We start with a minibinder of 88 residues and its target, the bacterial ribonuclease VapC.

Here is the target: MKYLLDTNVLVDYLRKNVRINEDVLESGAGISILTQGELYYGAFKSKAPEVNLVLIDDMISEYGFPVIDIDDKAVLEYARVKANLEEKGKRLEDLDLLIAASALSIKLTLVTRNVKHFERIKGLKLLRV

And here is the starting design: RRREIHRQFRDILREILENGDPSEFTPDVGRFARAMRTLVNRYVRASSSEERREIRREMQELLDEYEGPAPELKREFREFVEDLERND

Structure prediction before any mutation:
């Protein structure tokens, strides 16, 4: 597994039918448990929660995306990255930091639409879509 | 192929969400979508034409039993099942 897909990539696929790059899929792609939670949150805020939940679950199972938990290695990376950014007077939301820290902890490349958002995190590999 | 069948399933639901009347998005629609997804999963995993034919019959029964709103849902998914049969 080489890639971690950011939430917005999956939202674009689900809502705008923007296809996920086949080379990314063939190289192995997963999603964070937090991204899964963000997708479910969006479904519960929608006008048709149950239908959107079906769409989310079908996508995850069809692609066979591993859902990556937040473990002690990810939490340690999160703490290190957060402290380093604060020393430089910079901030990211904790969900974004935890997703990025998960990618760092197991050396995955984060696939995202918003490279500018994540580029300040040292050592994090990014793939723009 | 299997990804294409799942994609067609999702495309139908997405179109219904985009074009449908929000007042029609009752729990009946969600229950139908979940049941149909279960049948789609079984269909793509089926190992024989006989098994796939049985699952298509279950899909038609689900459609026949559906009495909820969004009449386009029945029309779109009947065509979906017919396409599965034609491509089997």
């Amino acid at each position: 597994m080489k890639y971690l897909l950011d939430t917005n990539v999956l939202v674009d696929y689900l809502r705008k039918n923007v296809r996920i790059n086949e080379d990314v899929l063939e190289s192995g792609a997963g999603i964070s448990i937090l991204t899964q939670g963000e997708l479910y949150y969006g479904a519960f805020k929608s006008k048709a929660p149950e239908v959107n939940l079906v769409l989310i679950d079908d996508m995850i199972s069809e692609y066979g995306f591993p859902v990556i938990d937040i473990d002690d290695k990810a939490v340690l990376e999160y703490a290190r990255v957060k402290a380093n950014l604060e020393e430089k007077g910079k901030r990211l939301e904790d969900l974004d930091l935890l997703i990025a820290a998960s990618a760092l902890s197991i050396k995955l490349t984060l696939v995202t639409r918003n490279v500018k958002h994540f580029e300040r995190i040292k050592g994090l590999k990014l793939l723009r879509v | 192929r299997r990804r294409e069948i799942h994609r067609q399933f999702r495309d139908i639901l997405r179109e219904i969400l985009e074009n449908g009347d929000p007042s029609e998005f009752t729990p009946d629609v969600g229950r139908f979508a979940r049941a149909m997804r279960t049948l789609v999963n079984r269909y793509v995993r089926a190992s024989s034409s006989e098994e796939r034919r049985e699952i298509r019959r279950e899909m038609q029964e689900l459609l026949d039993e559906y009495e909820g709103p969004a009449p386009e849902l029945k029309r779109e998914f009947r065509e979906f099942v017919e396409d599965l049969e034609r491509n089997d």

Every structure we discuss, and every gain, loss or tie, is a computational estimate rather than a measurement.

The binder lays two helices and the loop between them against a target helix that runs from about E50 to Y63. On binder helix 1, R3, H6 and R10 face an acidic patch around target D58 and E62, while binder F9, L13 and L17 cover the hydrophobic target residues V51, V54 and L55. From the binder's loop, P22 and F25 rest on target K47. Binder helix 2 brings A33, R34 and R37 onto target V54. Each round mutates the best design so far, which we call the reference.

## Round 1: H6F

Following H6F, on helix 1, the binder's predicted affinity falls far below that of the starting design. Binder H6 hydrogen-bonds to target D58 and lies against target E62. Phenylalanine keeps a ring but cannot make that bond, which may be the problem. The mutant cannot be placed reliably on the target, so we have no new contacts to check, and the starting design remains the reference.

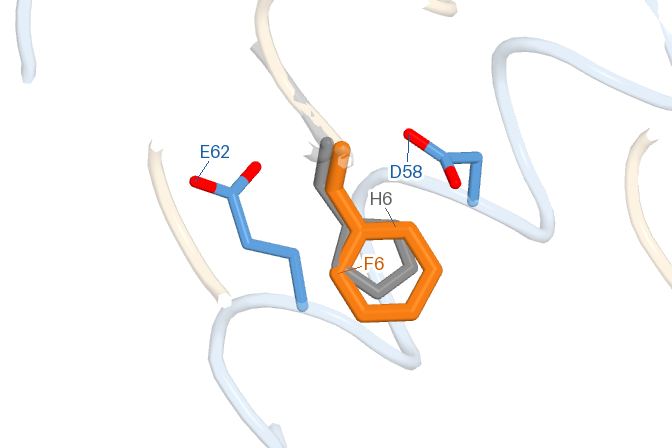
Binder H6F beside target D58 and E62, with the old side chain in gray, the new one in orange and target residues in blue. Each close-up shows one of several predicted models, with close polar atoms joined by dashes; a bond that most other predictions lack is treated as absent in the text.

## Round 2: F9Y and E18Q

Note that F9Y and E18Q together are expected to weaken the complex greatly. Both are on binder helix 1, where F9 sits against target V54 and D58, and binder E18 only grazes target R15. Again, no dependable bound arrangement emerges. We might suspect the added hydroxyl, since position 9 is much more involved in the interface, but we cannot separate the mutations. Neither is kept.

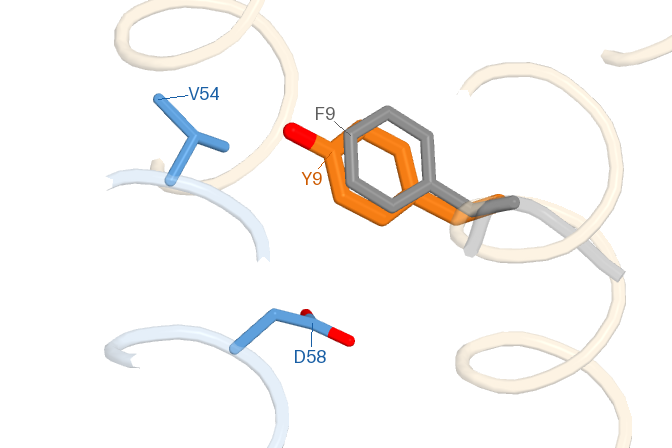
Binder F9Y with target V54 and D58.

## Round 3: P22E and A33V

In terms of predicted binding, P22E with A33V makes the binder superior to the reference. Both positions keep their partners: the loop glutamate lies against target K47, and the helix 2 valine against target V54. Elsewhere, binder L13 now reaches target V54 and binder L17 reaches target N52, though some packing on target Y13 and Y63 is lost. An acid near a lysine makes chemical sense, as does a larger hydrophobic group beside a valine, so either could be responsible. We carry both forward.

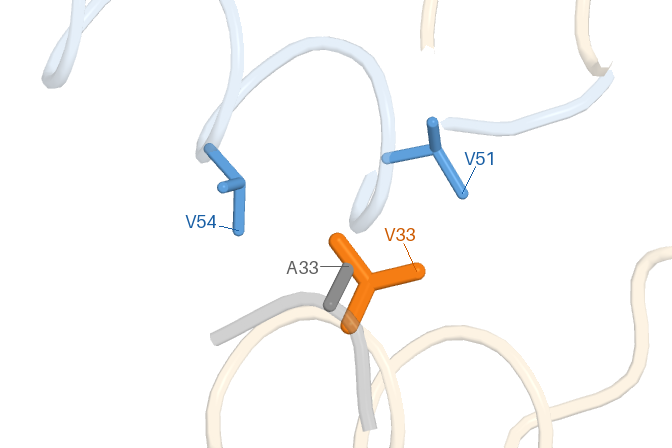
Binder A33V with target V51 and V54.

## Round 4: H6F

According to the structural model, H6F on this new reference sharply decreases binding. This time we can inspect the contacts. The phenylalanine still touches target E62, but both the hydrogen bond and the packing with target D58 are gone, and binder F9 loses that aspartate too. It appears that a wholly nonpolar ring suits this acidic spot poorly. We keep the histidine.

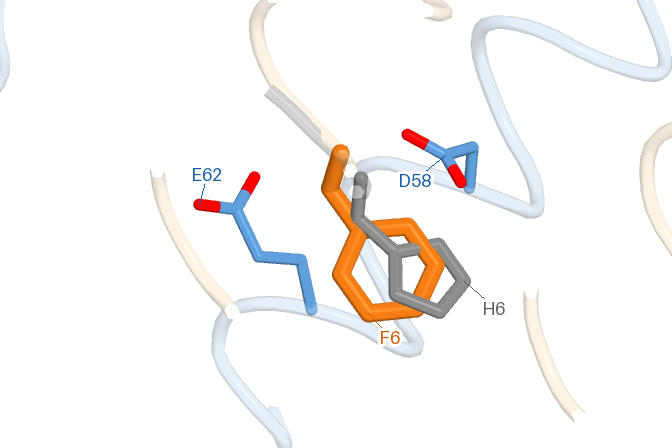
Binder H6F with target D58 and E62.

## Round 5: R10I

Following R10I, computed affinity drops far below the reference. Binder R10, on helix 1, forms salt bridges with target D58 and E62 and a hydrogen bond to target Y13. Isoleucine retains only packing against target L55 and D58, and neighboring binder F9 comes away from target V54 and D58. The cost could lie in the missing polar contacts, or in a branched side chain disturbing the fit next door. The reference stands.

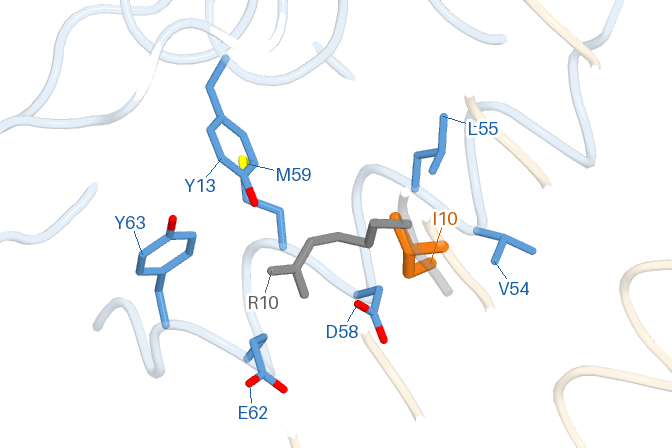
Binder R10I among target residues including Y13, L55, D58 and E62.

## Round 6: R14Y

R14Y, one helical turn along, is expected to weaken the complex. Binder R14 hydrogen-bonds to the backbone of target L14 and leans on target N17. Tyrosine preserves the backbone bond but packs against target L14 and L55 instead. So that bond alone seems insufficient, and arginine's charge or flexible reach may matter. We leave this mutation behind.

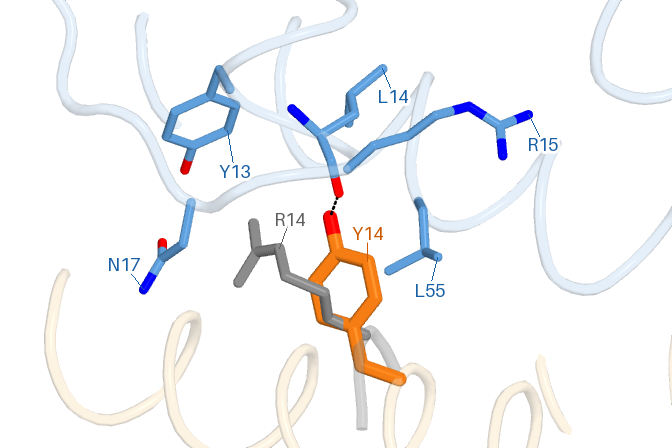
Binder R14Y near target L14, N17 and L55.

## Round 7: R14A

For binding the target, R14A is predicted to make the binder inferior to the reference. Alanine only brushes target L14, giving up both the backbone hydrogen bond and the contact with target N17. With a ring and a methyl group both falling short, we can infer that this site prefers a long, polar side chain. Arginine stays.

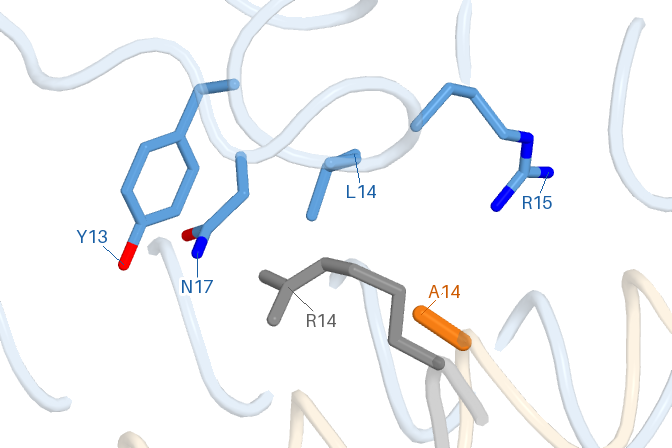
Binder R14A with target Y13, L14, R15 and N17.

## Round 8: F25I

In the structural model, the loop mutation F25I decreases binding. Binder F25 spans target K47 and A48, whereas isoleucine reaches only the alanine. The backbones of binder L17 and G20 also lose their hydrogen bonds to target K47, although binder E22 gains a salt bridge to it. A shorter side chain that branches near the backbone probably covers this target loop less well, and it is not kept.

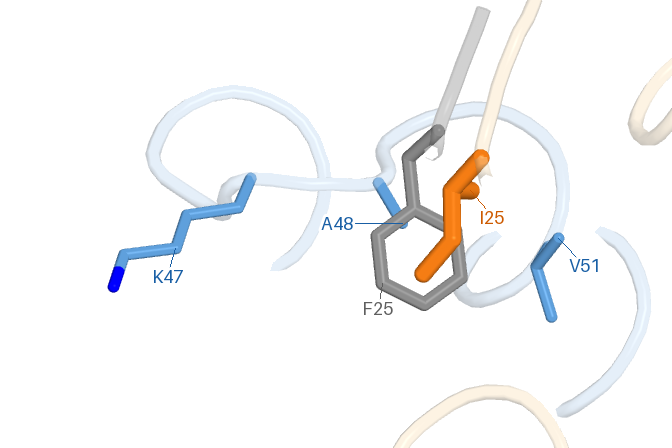
Binder F25I with target K47, A48 and V51.

## Round 9: R34D

Predicted affinity decreases following R34D, on helix 2. In the reference, binder R34 pairs with target E50 and lies along target V54. Aspartate loses the salt bridge and hardly reaches the valine, while binder R37 loses its polar links to target D58 and S61. A short, negative side chain is plausibly a poor match for this acidic face, so we retain arginine.

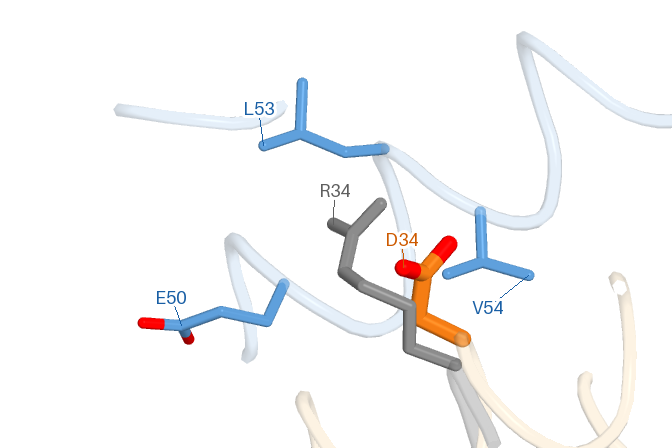
Binder R34D with target E50, L53 and V54.

## Round 10: R37F

Note that R37F is expected to strengthen the complex. Binder R37, on helix 2, makes a salt bridge to target D58 and a hydrogen bond to target S61. Phenylalanine gives up both but still packs across target V54, D57 and D58. Meanwhile, binder R3 regains its salt bridge with target E22, and the binder's backbone bonds to target K47 disappear. Perhaps covering this surface matters most, and a rigid ring does so without the cost of stripping water from a charge. R37F joins the reference.

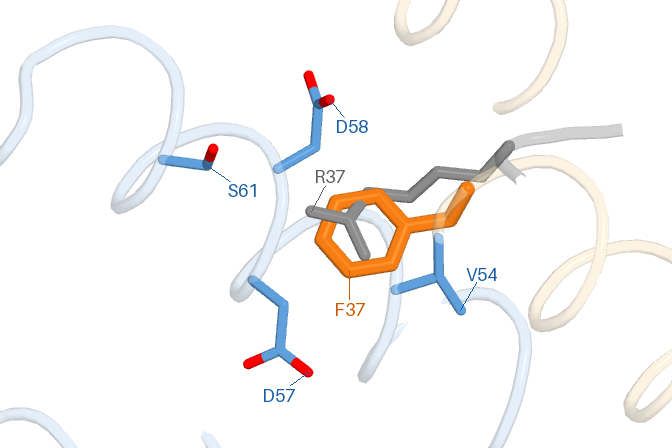
Binder R37F with target V54, D57, D58 and S61.

## Round 11: E22R

In terms of modelled binding, E22R puts the binder on par with the reference. Either side chain at this loop position rests against target K47, and with arginine the backbones of binder L17 and G20 hydrogen-bond to that lysine again. Reversing the charge has little net effect, which suggests that charge is not decisive here. We continue with glutamate.

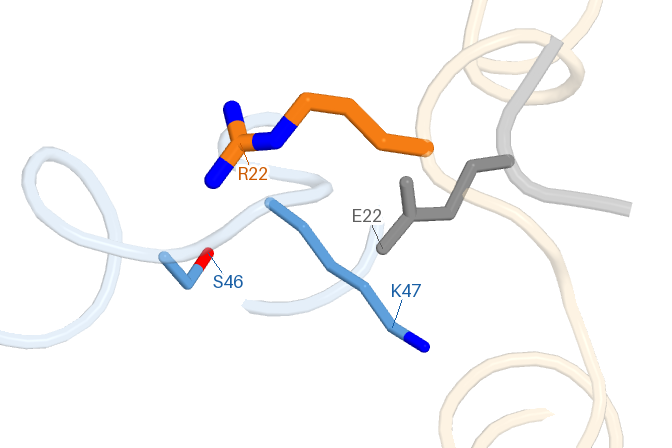
Binder E22R with target S46 and K47.

## Round 12: H6Y

According to the model, H6Y leaves binding essentially unaffected. Tyrosine lies against target D58, S61 and E62, without histidine's hydrogen bond to the aspartate, so that particular bond seems dispensable. Recall how poorly phenylalanine does here, albeit on earlier references. A reading that fits all three is that this position favors a ring with a polar group. Histidine remains in place.

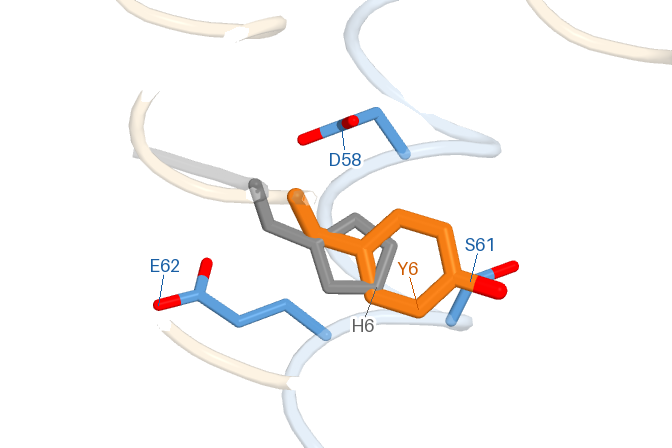
Binder H6Y with target D58, S61 and E62.

## Round 13: R10G

Following R10G, predicted affinity increases over the reference. The arginine's salt bridges to target D58 and E62 vanish, as do its contacts with target Y13 and L55. In their place, the glycine backbone hydrogen-bonds to target D58, and binder R7 takes up a salt bridge with target E62.

Glycine usually destabilizes a helix, but here having no side chain may let the two backbones settle closer. That would also suggest that isoleucine's trouble is its branched bulk more than the missing charge. We carry R10G forward.

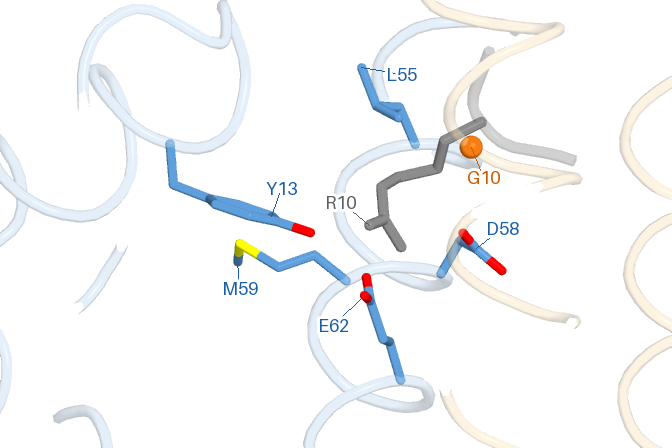
Binder R10G with target Y13, L55, D58, M59 and E62.

## Round 14: G20A

G20A is expected to leave the complex about as strong as before. Neither residue at this binder loop position makes a lasting contact with the target, which fits a neutral result. Elsewhere, binder F25 picks up target V51, and binder R7 loses its bridge to target E62. The reference is unchanged.

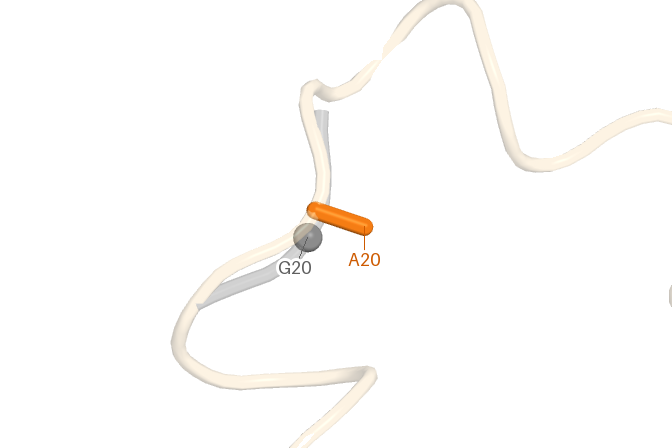
Binder G20A, with no target residue near enough to be drawn.

## Round 15: F9H

For predicted binding, F9H makes the binder inferior to the reference. Histidine gains a hydrogen bond to target D58 but loses phenylalanine's packing against target V54. The hydrophobic contact is apparently worth more here than the new polar one, so we keep phenylalanine.

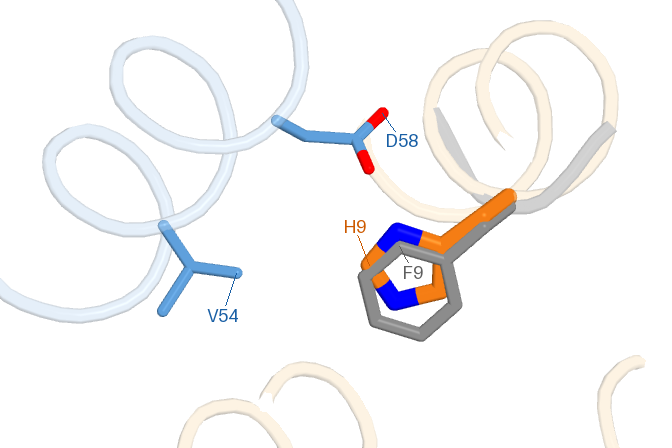
Binder F9H with target V54 and D58.

## Round 16: F25M

According to the structural model, F25M leaves binding much the same. Methionine holds on to target A48 and lets go of target K47. Isoleucine does likewise yet fares worse on its own reference, so these direct contacts do not explain the difference. Possibly a flexible, unbranched chain fits the loop more easily. Phenylalanine stays.

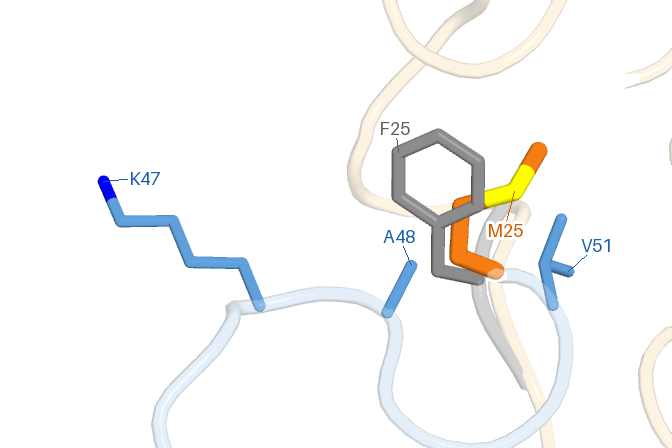
Binder F25M with target K47, A48 and V51.

## Round 17: F9W

Computed affinity decreases steeply following F9W. The larger ring still touches target D58 but no longer target V54, and binder R7 loses its salt bridge to target E62. Both a smaller and a larger ring now miss the valine, suggesting a space closely matched to phenylalanine. The mutation is dropped.

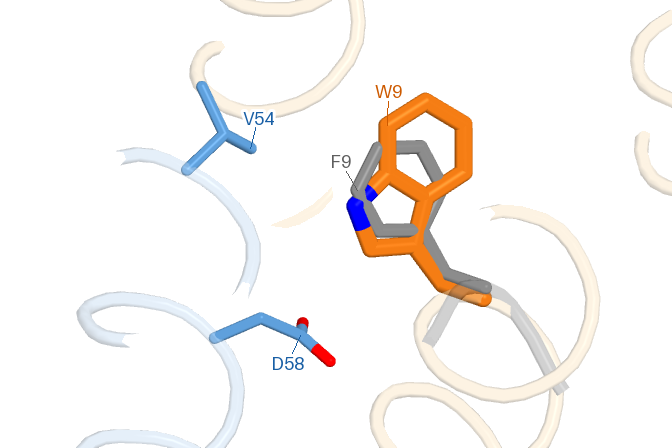
Binder F9W with target V54 and D58.

## Round 18: G10R and E15D

Note that G10R with E15D is expected to weaken the complex. The restored arginine again bridges to target D58 and E62 and hydrogen-bonds to target Y13, replacing glycine's backbone bond. Binder position 15, also on helix 1, has no consistent target contact with either acid. The result agrees with round 13, though aspartate is a poorer helix former than glutamate and may contribute. Neither mutation is kept.

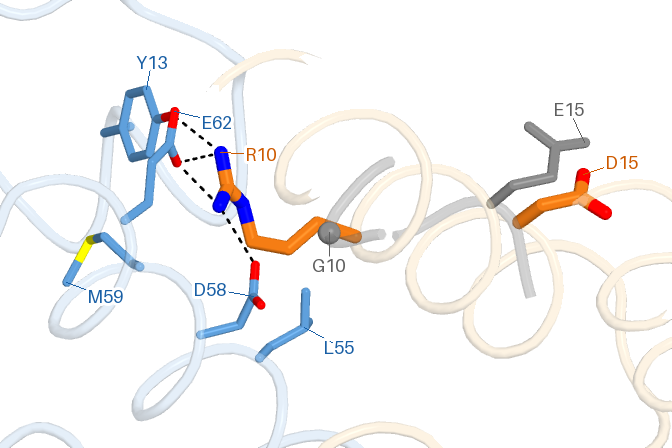
The binder with G10R and E15D, in close-up near target Y13, L55, D58, M59 and E62.

## What this target wants

The best design overall comes from round 13. It carries R10G, P22E, A33V and R37F, has a confidently modelled interface, and is predicted to bind far better than the start.

Here is its sequence: RRREIHRQFGDILREILENGDESEFTPDVGRFVRAMFTLVNRYVRASSSEERREIRREMQELLDEYEGPAPELKREFREFVEDLERND

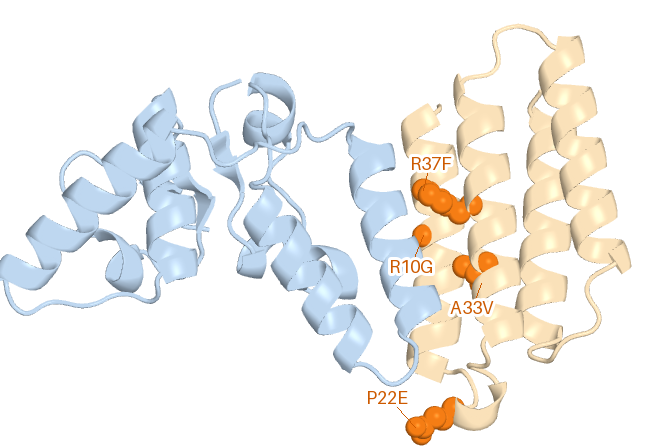
The whole final complex, with the target in pale blue, the binder in pale orange and the side chains that differ from the start as orange spheres.

The predictions favor hydrophobic cover over target V51, V54 and L55, supplied by binder F9, L13, L17, V33 and F37. Phenylalanine is the best residue tried at binder positions 9 and 37. The leucines are untested, and the valine's benefit cannot be separated from that of P22E.

Around target D58 and E62, the predictions favor a polar ring, histidine or tyrosine, at binder position 6, and glycine at position 10, with binder R7 supplying a salt bridge. Arginine is preferred at binder positions 14 and 34. The binder's loop, near target K47 and A48, is more forgiving: it accepts glycine or alanine at 20, glutamate or arginine at 22, and phenylalanine or methionine at 25.

On the binder, the predictions argue against phenylalanine at 6, histidine, tryptophan and possibly tyrosine at 9, isoleucine at 10 or 25, alanine or tyrosine at 14, and aspartate at 34. And although this face of the target is acidic, at binder positions 10 and 37 they favor giving up an arginine and its salt bridges, probably for a closer fit.